# Fitting a nanobody to a Uma2 family endonuclease

A phenylalanine sits on a strand of the target, right after a loop proline, offering a binder two neighboring rings to lean against. The target is a Uma2 family endonuclease from a Bryobacterales bacterium, and the binder is a nanobody. Every structure and outcome here is a computed prediction, with no measured affinity behind it.

Target sequence: MVMSSTTLVPVEEYLRYSEKPNCEYKDGVVYPKAMPAKFHSIIQSALLMLLRAQGVRPLPELTVRISATKYLVPDVVVASRFPGPYPTEPVQLCCEILSPEDRLVAMLGKCEEYHAWGVPFCWVIDPVKRTAWEYHSGLEPLRVATDLRAGELAVNLEELFSELDSGPI

Starting nanobody: EVQLVESGGGLVQAGGSLRLSCAASGSISSSNVMRWYRQAPGKQRELVASILGDGRTGYVDSVKGRFTISRDNAENTLYLQMNSLKPEDTAVYYCWDDRGFSLLNPYWGQGTQVTVSS

Structure prediction before any mutation:
Amino acid sequence: MVMSSTTLVPVEEYLRYSEKPNCEYKDGVVYPKAMPAKFHSIIQSALLMLLRAQGVRPLPELTVRISATKYLVPDVVVASRFPGPYPTEPVQLCCEILSPEDRLVAMLGKCEEYHAWGVPFCWVIDPVKRTAWEYHSGLEPLRVATDLRAGELAVNLEELFSELDSGPI
Amino acid sequence: EVQLVESGGGLVQAGGSLRLSCAASGSISSSNVMRWYRQAPGKQRELVASILGDGRTGYVDSVKGRFTISRDNAENTLYLQMNSLKPEDTAVYYCWDDRGFSLLNPYWGQGTQVTVSS
């Protein structure tokens, strides 16, 4: 069984779309984002905290305009500035955190689009397997053992993943 | 602090070759990723090729099989060999090093102009 397409939507209609859940847009097709699972949300929250502690201001779930017909929603972004309501110039870091419904191939495809747009750093994090990768266009993702790195930023994986074991849950 | 200076650009006819160099003022042996980017007039800067510290290389589809990225840690130099050049390769080419890149204050050098005539 191959995925099916829906009716094409003009970009101007997509821009008026305000219903939940959040959606992405690629060349006339509107894609709902996967529902976040608990582990996804824990890692997203922990990642935001660890990045803020290093002096940057990460934003979760911010729509980015890759092109006139392509609007994607990275789980976490870091940028030097955020002009307008949505970035139309490349941000500096995009992070994708897998949910149970996500396919790794689809997340790697998003990372390729971010790099092609000009984003220099892309991370992929799997909360279930407790693995993480740095994505590099044209290469297999680099499995990271200790720290996810982006320039001067570093997120320690033991510290990040320990949040899955913390608290009443 | 490591400064990067690009050179080797020029005018060439389609089908021709150029070799770009990126001289670093200091050691590049500890760099985890180095890259070449390019920017055509009126377009955003785009990735061309990457080389990891362990020597693995990656290329965007539009240049695969035509371009080769390499580095010489003893000479502190990054290279881009460009063969079978096409007019759409016309751009300013920039080298890039991950250790010197600031996410809060991104900076790009002057680059080197490559012009491919039809």

Numbering runs sequentially along each chain, without an antibody scheme. At the start, the nanobody's CDR3 loop covers target P120 and F121, while CDR1 and CDR2 reach target H136. Each candidate makes one swap in the working design, the best so far, and only improvements carry forward.

## Candidate 1: P106S

Mutant P106S has diminished predicted binding. The CDR3 proline rests against target S80 and Q92, whereas serine finds no lasting partner. Binder L103 and L104 lose contacts too, suggesting that proline's rigidity helps shape the loop.

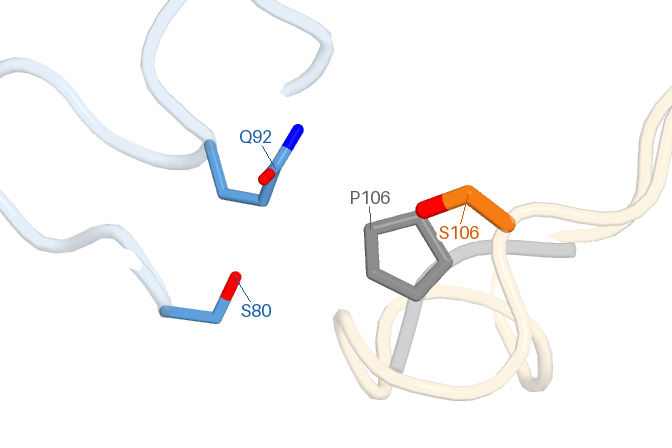
P106S beside target S80 and Q92, with the old side chain gray, the new one orange and target residues blue. Dashes in these pictures mark polar contacts in a single prediction; the text counts only contacts that most of the models share.

## Candidate 2: W96V

Against the target, W96V is predicted to perform far worse than the working design. The CDR3 tryptophan lies against target P120 and F121, and with valine no reliable binding arrangement emerges. Valine is hydrophobic but probably too small to replace that broad ring.

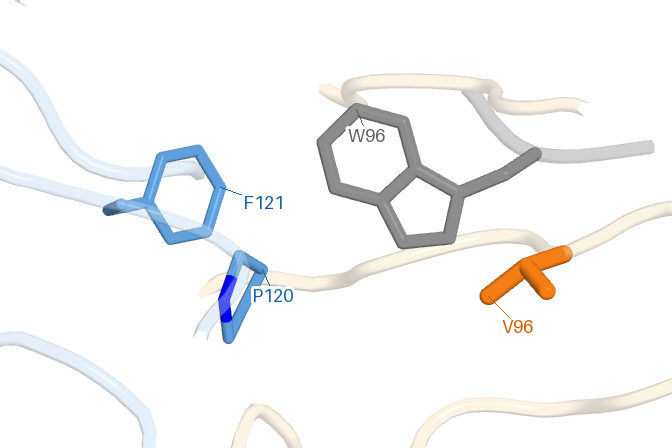
W96V beside target P120 and F121.

## Candidate 3: D98Y

The computed verdict on D98Y is an improved binder, and it becomes the working design. In CDR3, aspartate touches target F121. Tyrosine keeps that contact, extends to target P120 and Q92, and hydrogen-bonds to Q92. An aromatic ring plausibly suits this largely nonpolar patch better than a charge.

The nanobody also shifts. Its N32 and V33 meet target F121, while V33 leaves target H136. Binder R35 trades target H136 for H115, and binder W96 loses target F121.

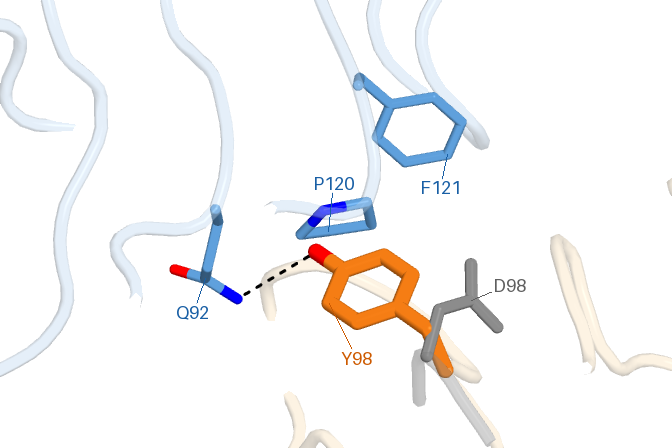
D98Y with target Q92, P120 and F121, the old binder overlaid on the new pose.

## Candidate 4: R35Y

Mutant R35Y has sharply diminished predicted binding. The CDR1 arginine leans on target H115 and hydrogen-bonds to it and to the backbone of target V119 and P120. Tyrosine likely cannot reproduce that network, and the nanobody's placement becomes uncertain.

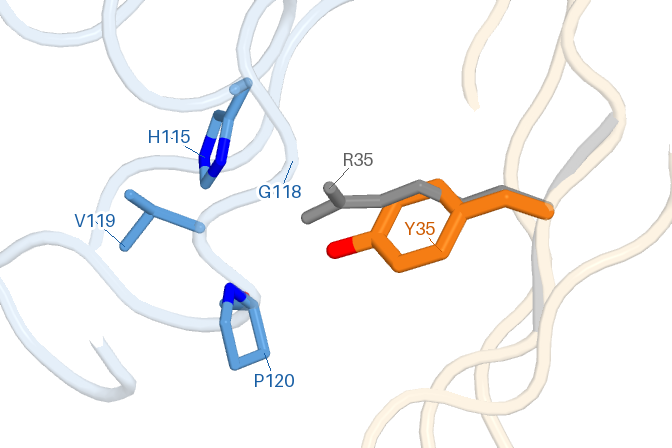
R35Y overlaid on the earlier pose, with target H115, G118, V119 and P120.

## Candidate 5: R35N

R35N is expected to bind worse than the working design. Asparagine can form hydrogen bonds but seems too short to reach arginine's partners, and it makes no stable target contact. A new contact between binder W96 and target G118 does not compensate.

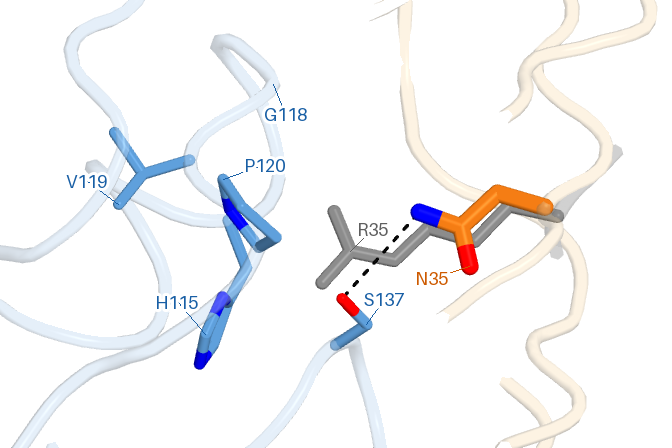
R35N near target H115, G118, V119, P120 and S137.

## Candidate 6: R35K

The computed verdict on R35K is a severely impaired binder. Lysine keeps the positive charge, yet no dependable pose results. The bonds to target H115 and the nearby backbone probably need arginine's flat, branched array of hydrogen-bond donors.

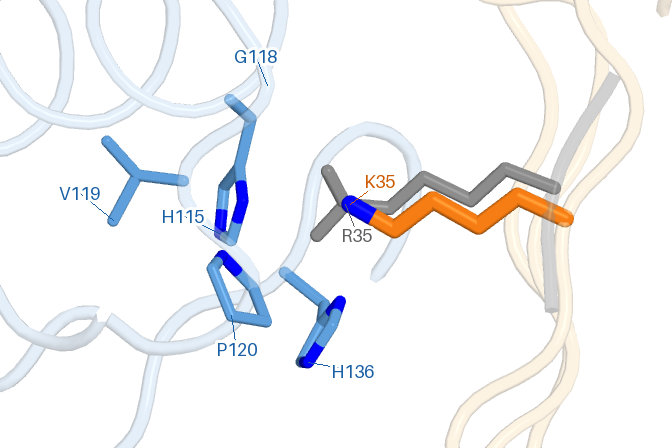
R35K near target H115, G118, V119, P120 and H136.

## Candidate 7: R56F

With R56F, predicted binding is greatly diminished. This CDR2 arginine only grazes target L139 and L142. Phenylalanine might seem a natural partner for leucines, but the variant cannot be placed reliably. Such light contacts do not explain the loss.

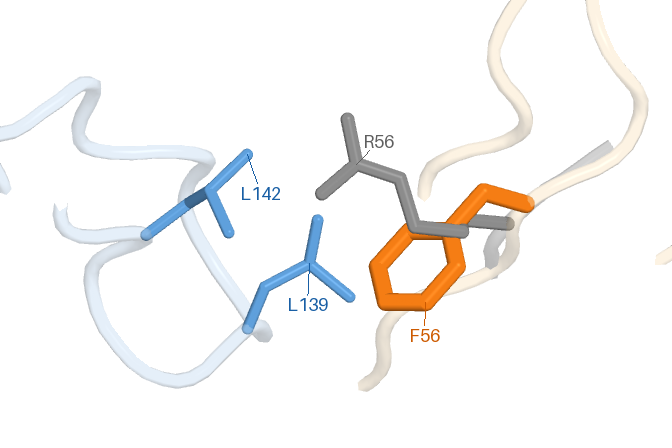
R56F beside target L139 and L142.

## Candidate 8: W96R

W96R performs far worse than the working design in the prediction. Tryptophan rests on target P120, while arginine leaves the complex without a trustworthy pose. Together with the valine result, this suggests a need for a broad aromatic face.

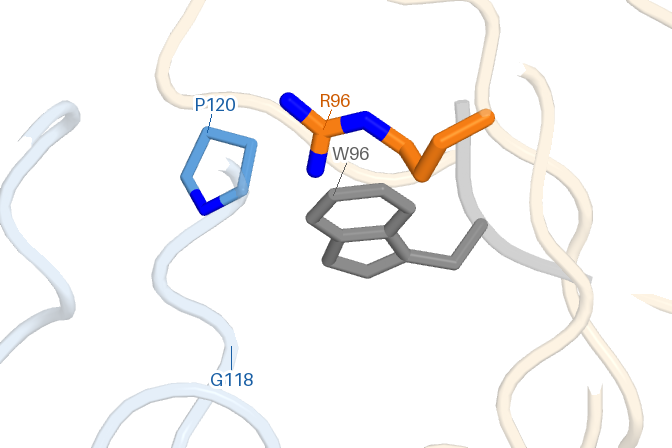
W96R beside target G118 and P120.

## Candidate 9: G100L

For G100L, the modelled verdict is a strongly impaired binder. The CDR3 glycine just brushes target Q92 and E152, and leucine yields no convincing arrangement. The loop may need glycine's flexibility or lack room for a side chain.

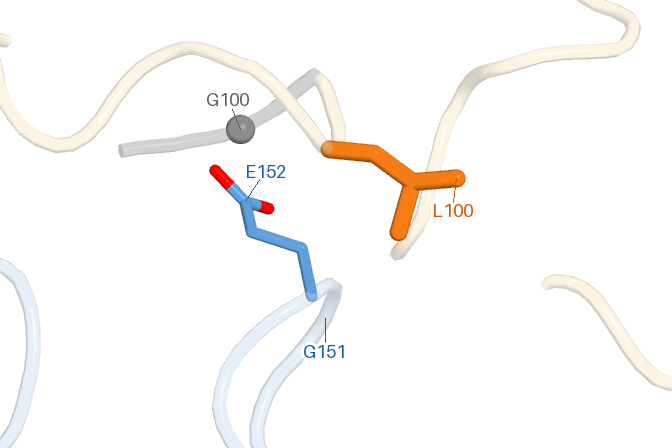
G100L overlaid on the earlier pose, with target G151 and E152.

## Candidate 10: T57N

Mutant T57N roughly preserves predicted binding and is not carried forward. Both small polar side chains skim target L139 from CDR2, as fits a peripheral position. Binder F101 loses its packing against target E152 at little apparent cost.

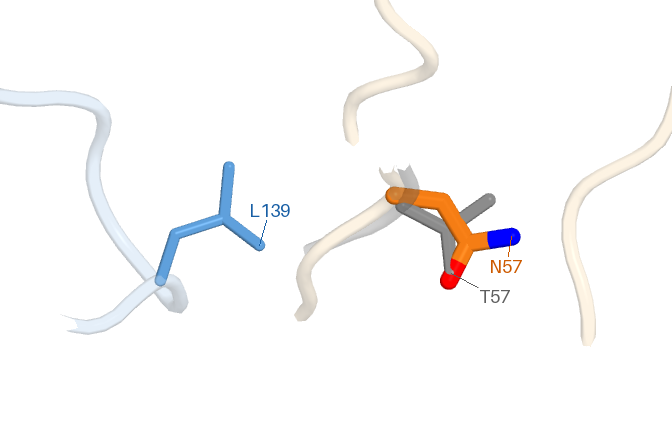
T57N beside target L139.

## Candidate 11: F101P

Against the target, F101P is predicted to do worse than the working design. The CDR3 phenylalanine nestles among target V56, V78, Q92, L93, F121, A150, E152 and L153, and its backbone hydrogen-bonds to E152. Proline retains only packing against E152. It lacks both the aromatic ring and a backbone NH, and may restrict how the loop adjusts.

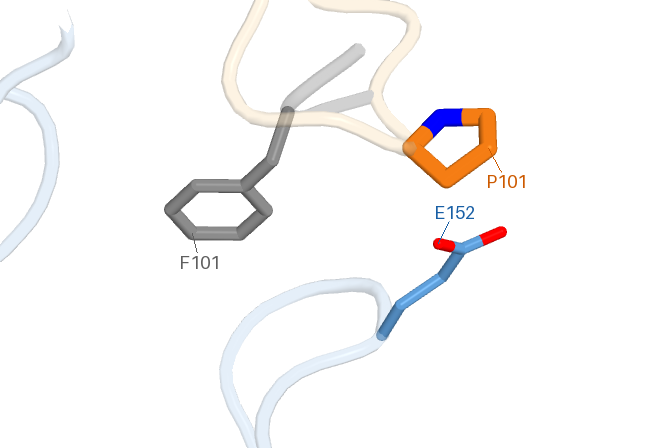
F101P with target E152, the old binder overlaid on the new pose.

## Candidate 12: L52T

The computed verdict on L52T is an impaired binder. The CDR2 leucine presses against target H136, which threonine hardly reaches, and binder N32 loses target F121. Leucine's longer nonpolar side chain probably fills this space better.

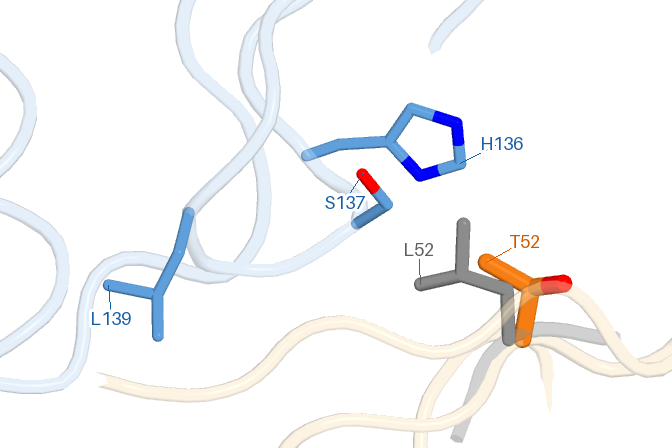
L52T beside target H136, S137 and L139.

## Candidate 13: R56Y

Mutant R56Y has greatly diminished predicted binding. Arginine's glancing contact with target L139 and L142 gives way to an uncertain pose. Adding a hydroxyl does not rescue an aromatic ring here, and the contacts again leave the reason open.

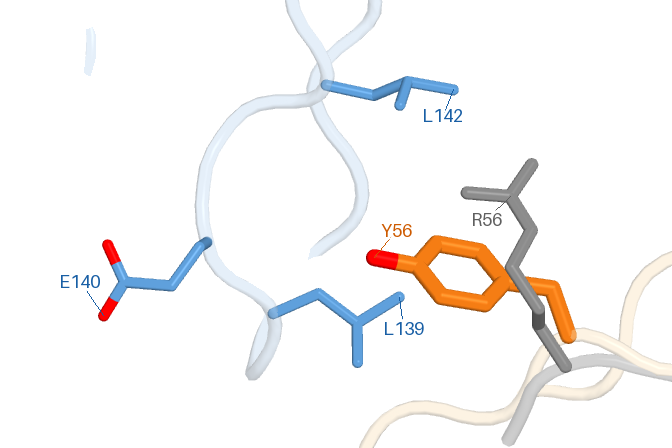
R56Y beside target L139, E140 and L142.

## Candidate 14: R35E

R35E is expected to perform far worse than the working design, with no reliable pose. Glutamate reverses the charge and cannot donate arginine's hydrogen bonds, making it a likely mismatch for the backbone carbonyls of target V119 and P120.

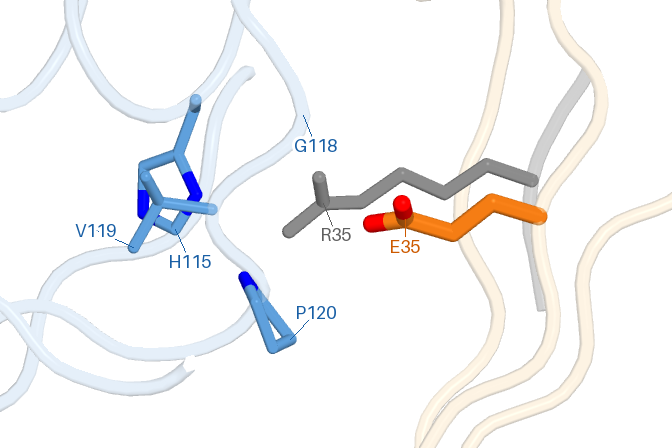
R35E near target H115, G118, V119 and P120.

## Candidate 15: F101Y

For F101Y, the modelled verdict is an improved binder, so the swap joins D98Y in the working design. Surprisingly, tyrosine leaves phenylalanine's hydrophobic patch and merely brushes target E152. Binder L103 moves onto target V56, V78 and Q92, while binder Y98 loses its hydrogen bond to target Q92. The leucine may compensate by covering the patch, but the contacts do not clearly explain a net gain.

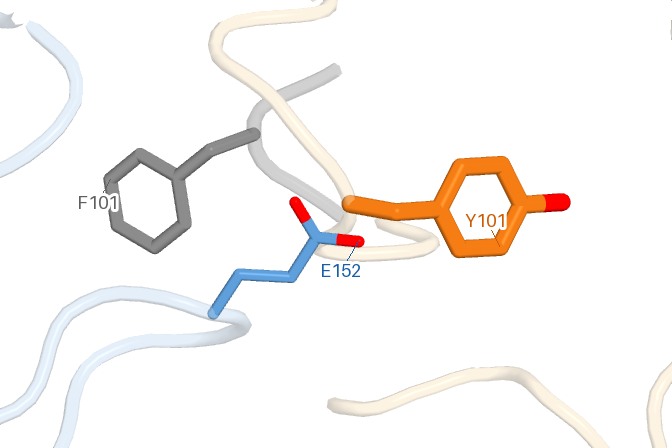
F101Y with target E152, the old binder overlaid on the new pose.

## Candidate 16: P106H

With P106H, predicted binding is sharply diminished. The proline now has no persistent target contact, and histidine only skims target Q92. Yet binder L103 loses target V56, V78 and Q92. As with serine, the damage appears elsewhere in the loop, pointing to a structural role for proline.

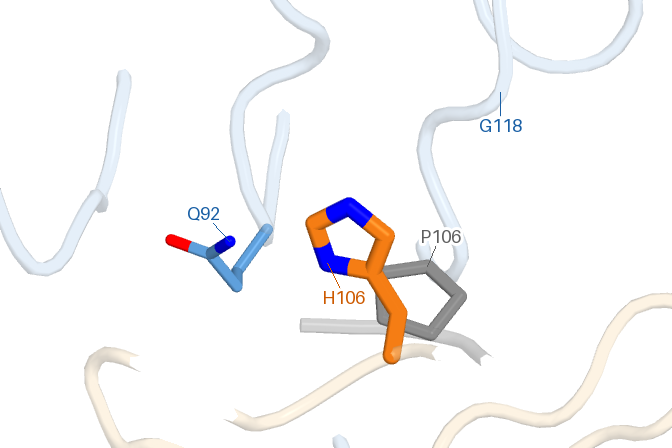
P106H near target Q92 and G118.

## Candidate 17: N32Y

Against the target, N32Y is predicted to perform better than the working design, and the swap is kept. In CDR1, asparagine touches target F121, whereas tyrosine lies against target G151, where the absence of a side chain may leave room for a ring.

CDR3 rearranges too. Binder Y101 settles onto target V56, V78 and A79, while binder L103 releases target V56, V78 and Q92. The gain could come from either loop.

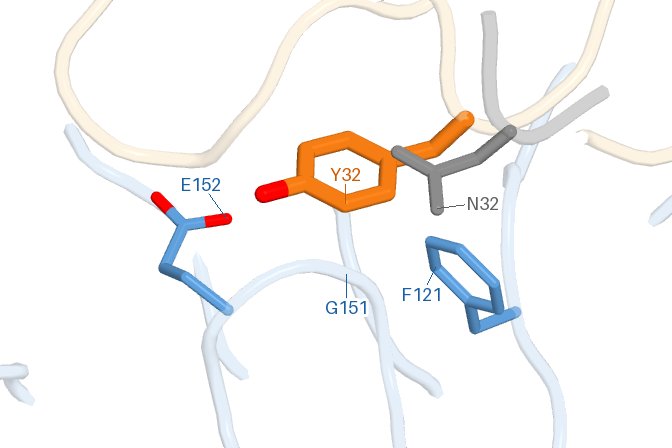
N32Y beside target F121, G151 and E152.

## What this target wants

The best design combines N32Y, D98Y and F101Y. It is predicted to bind far better than the start, with a confidently modelled interface.

Final nanobody: EVQLVESGGGLVQAGGSLRLSCAASGSISSSYVMRWYRQAPGKQRELVASILGDGRTGYVDSVKGRFTISRDNAENTLYLQMNSLKPEDTAVYYCWDYRGYSLLNPYWGQGTQVTVSS

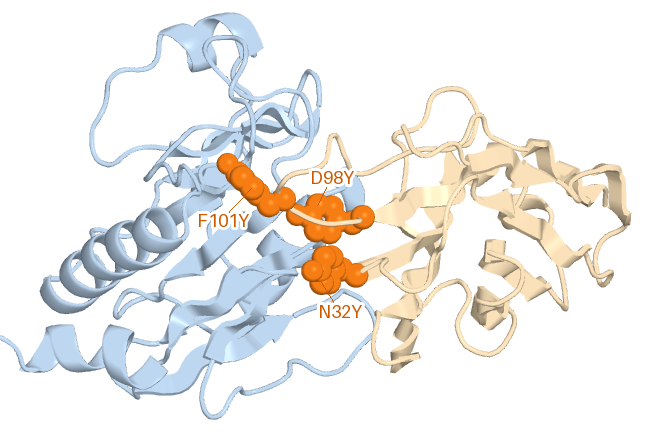
The final complex, with the target pale blue, the binder pale orange and the N32Y, D98Y and F101Y side chains as orange spheres.

The predictions favor aromatic rings around the target's proline and phenylalanine. Binder W96 rests on target P120, and binder Y98 spans target Q92, P120 and F121, with binder V33 alongside. Tyrosine is also favored at binder 32, against target G151, and at binder 101, which ends up covering target V56, V78, A79 and S80 while its backbone bonds to target Q92 and E152.

The favored polar anchor is binder R35, bonded to the backbone of target V119 and P120. No tested replacement matches it, even lysine. Binder L52 supplies nonpolar contact with target H136 and L139. Framework residues Y37 and Q44, both untested, hydrogen-bond to the target's H115 backbone and S67, respectively.

On the binder, the predictions argue against small or charged replacements for W96, threonine at 52, aromatic rings at 56 and proline at 101. They also favor keeping G100 and P106, which touch little of the target but probably let CDR3 take the shape it needs.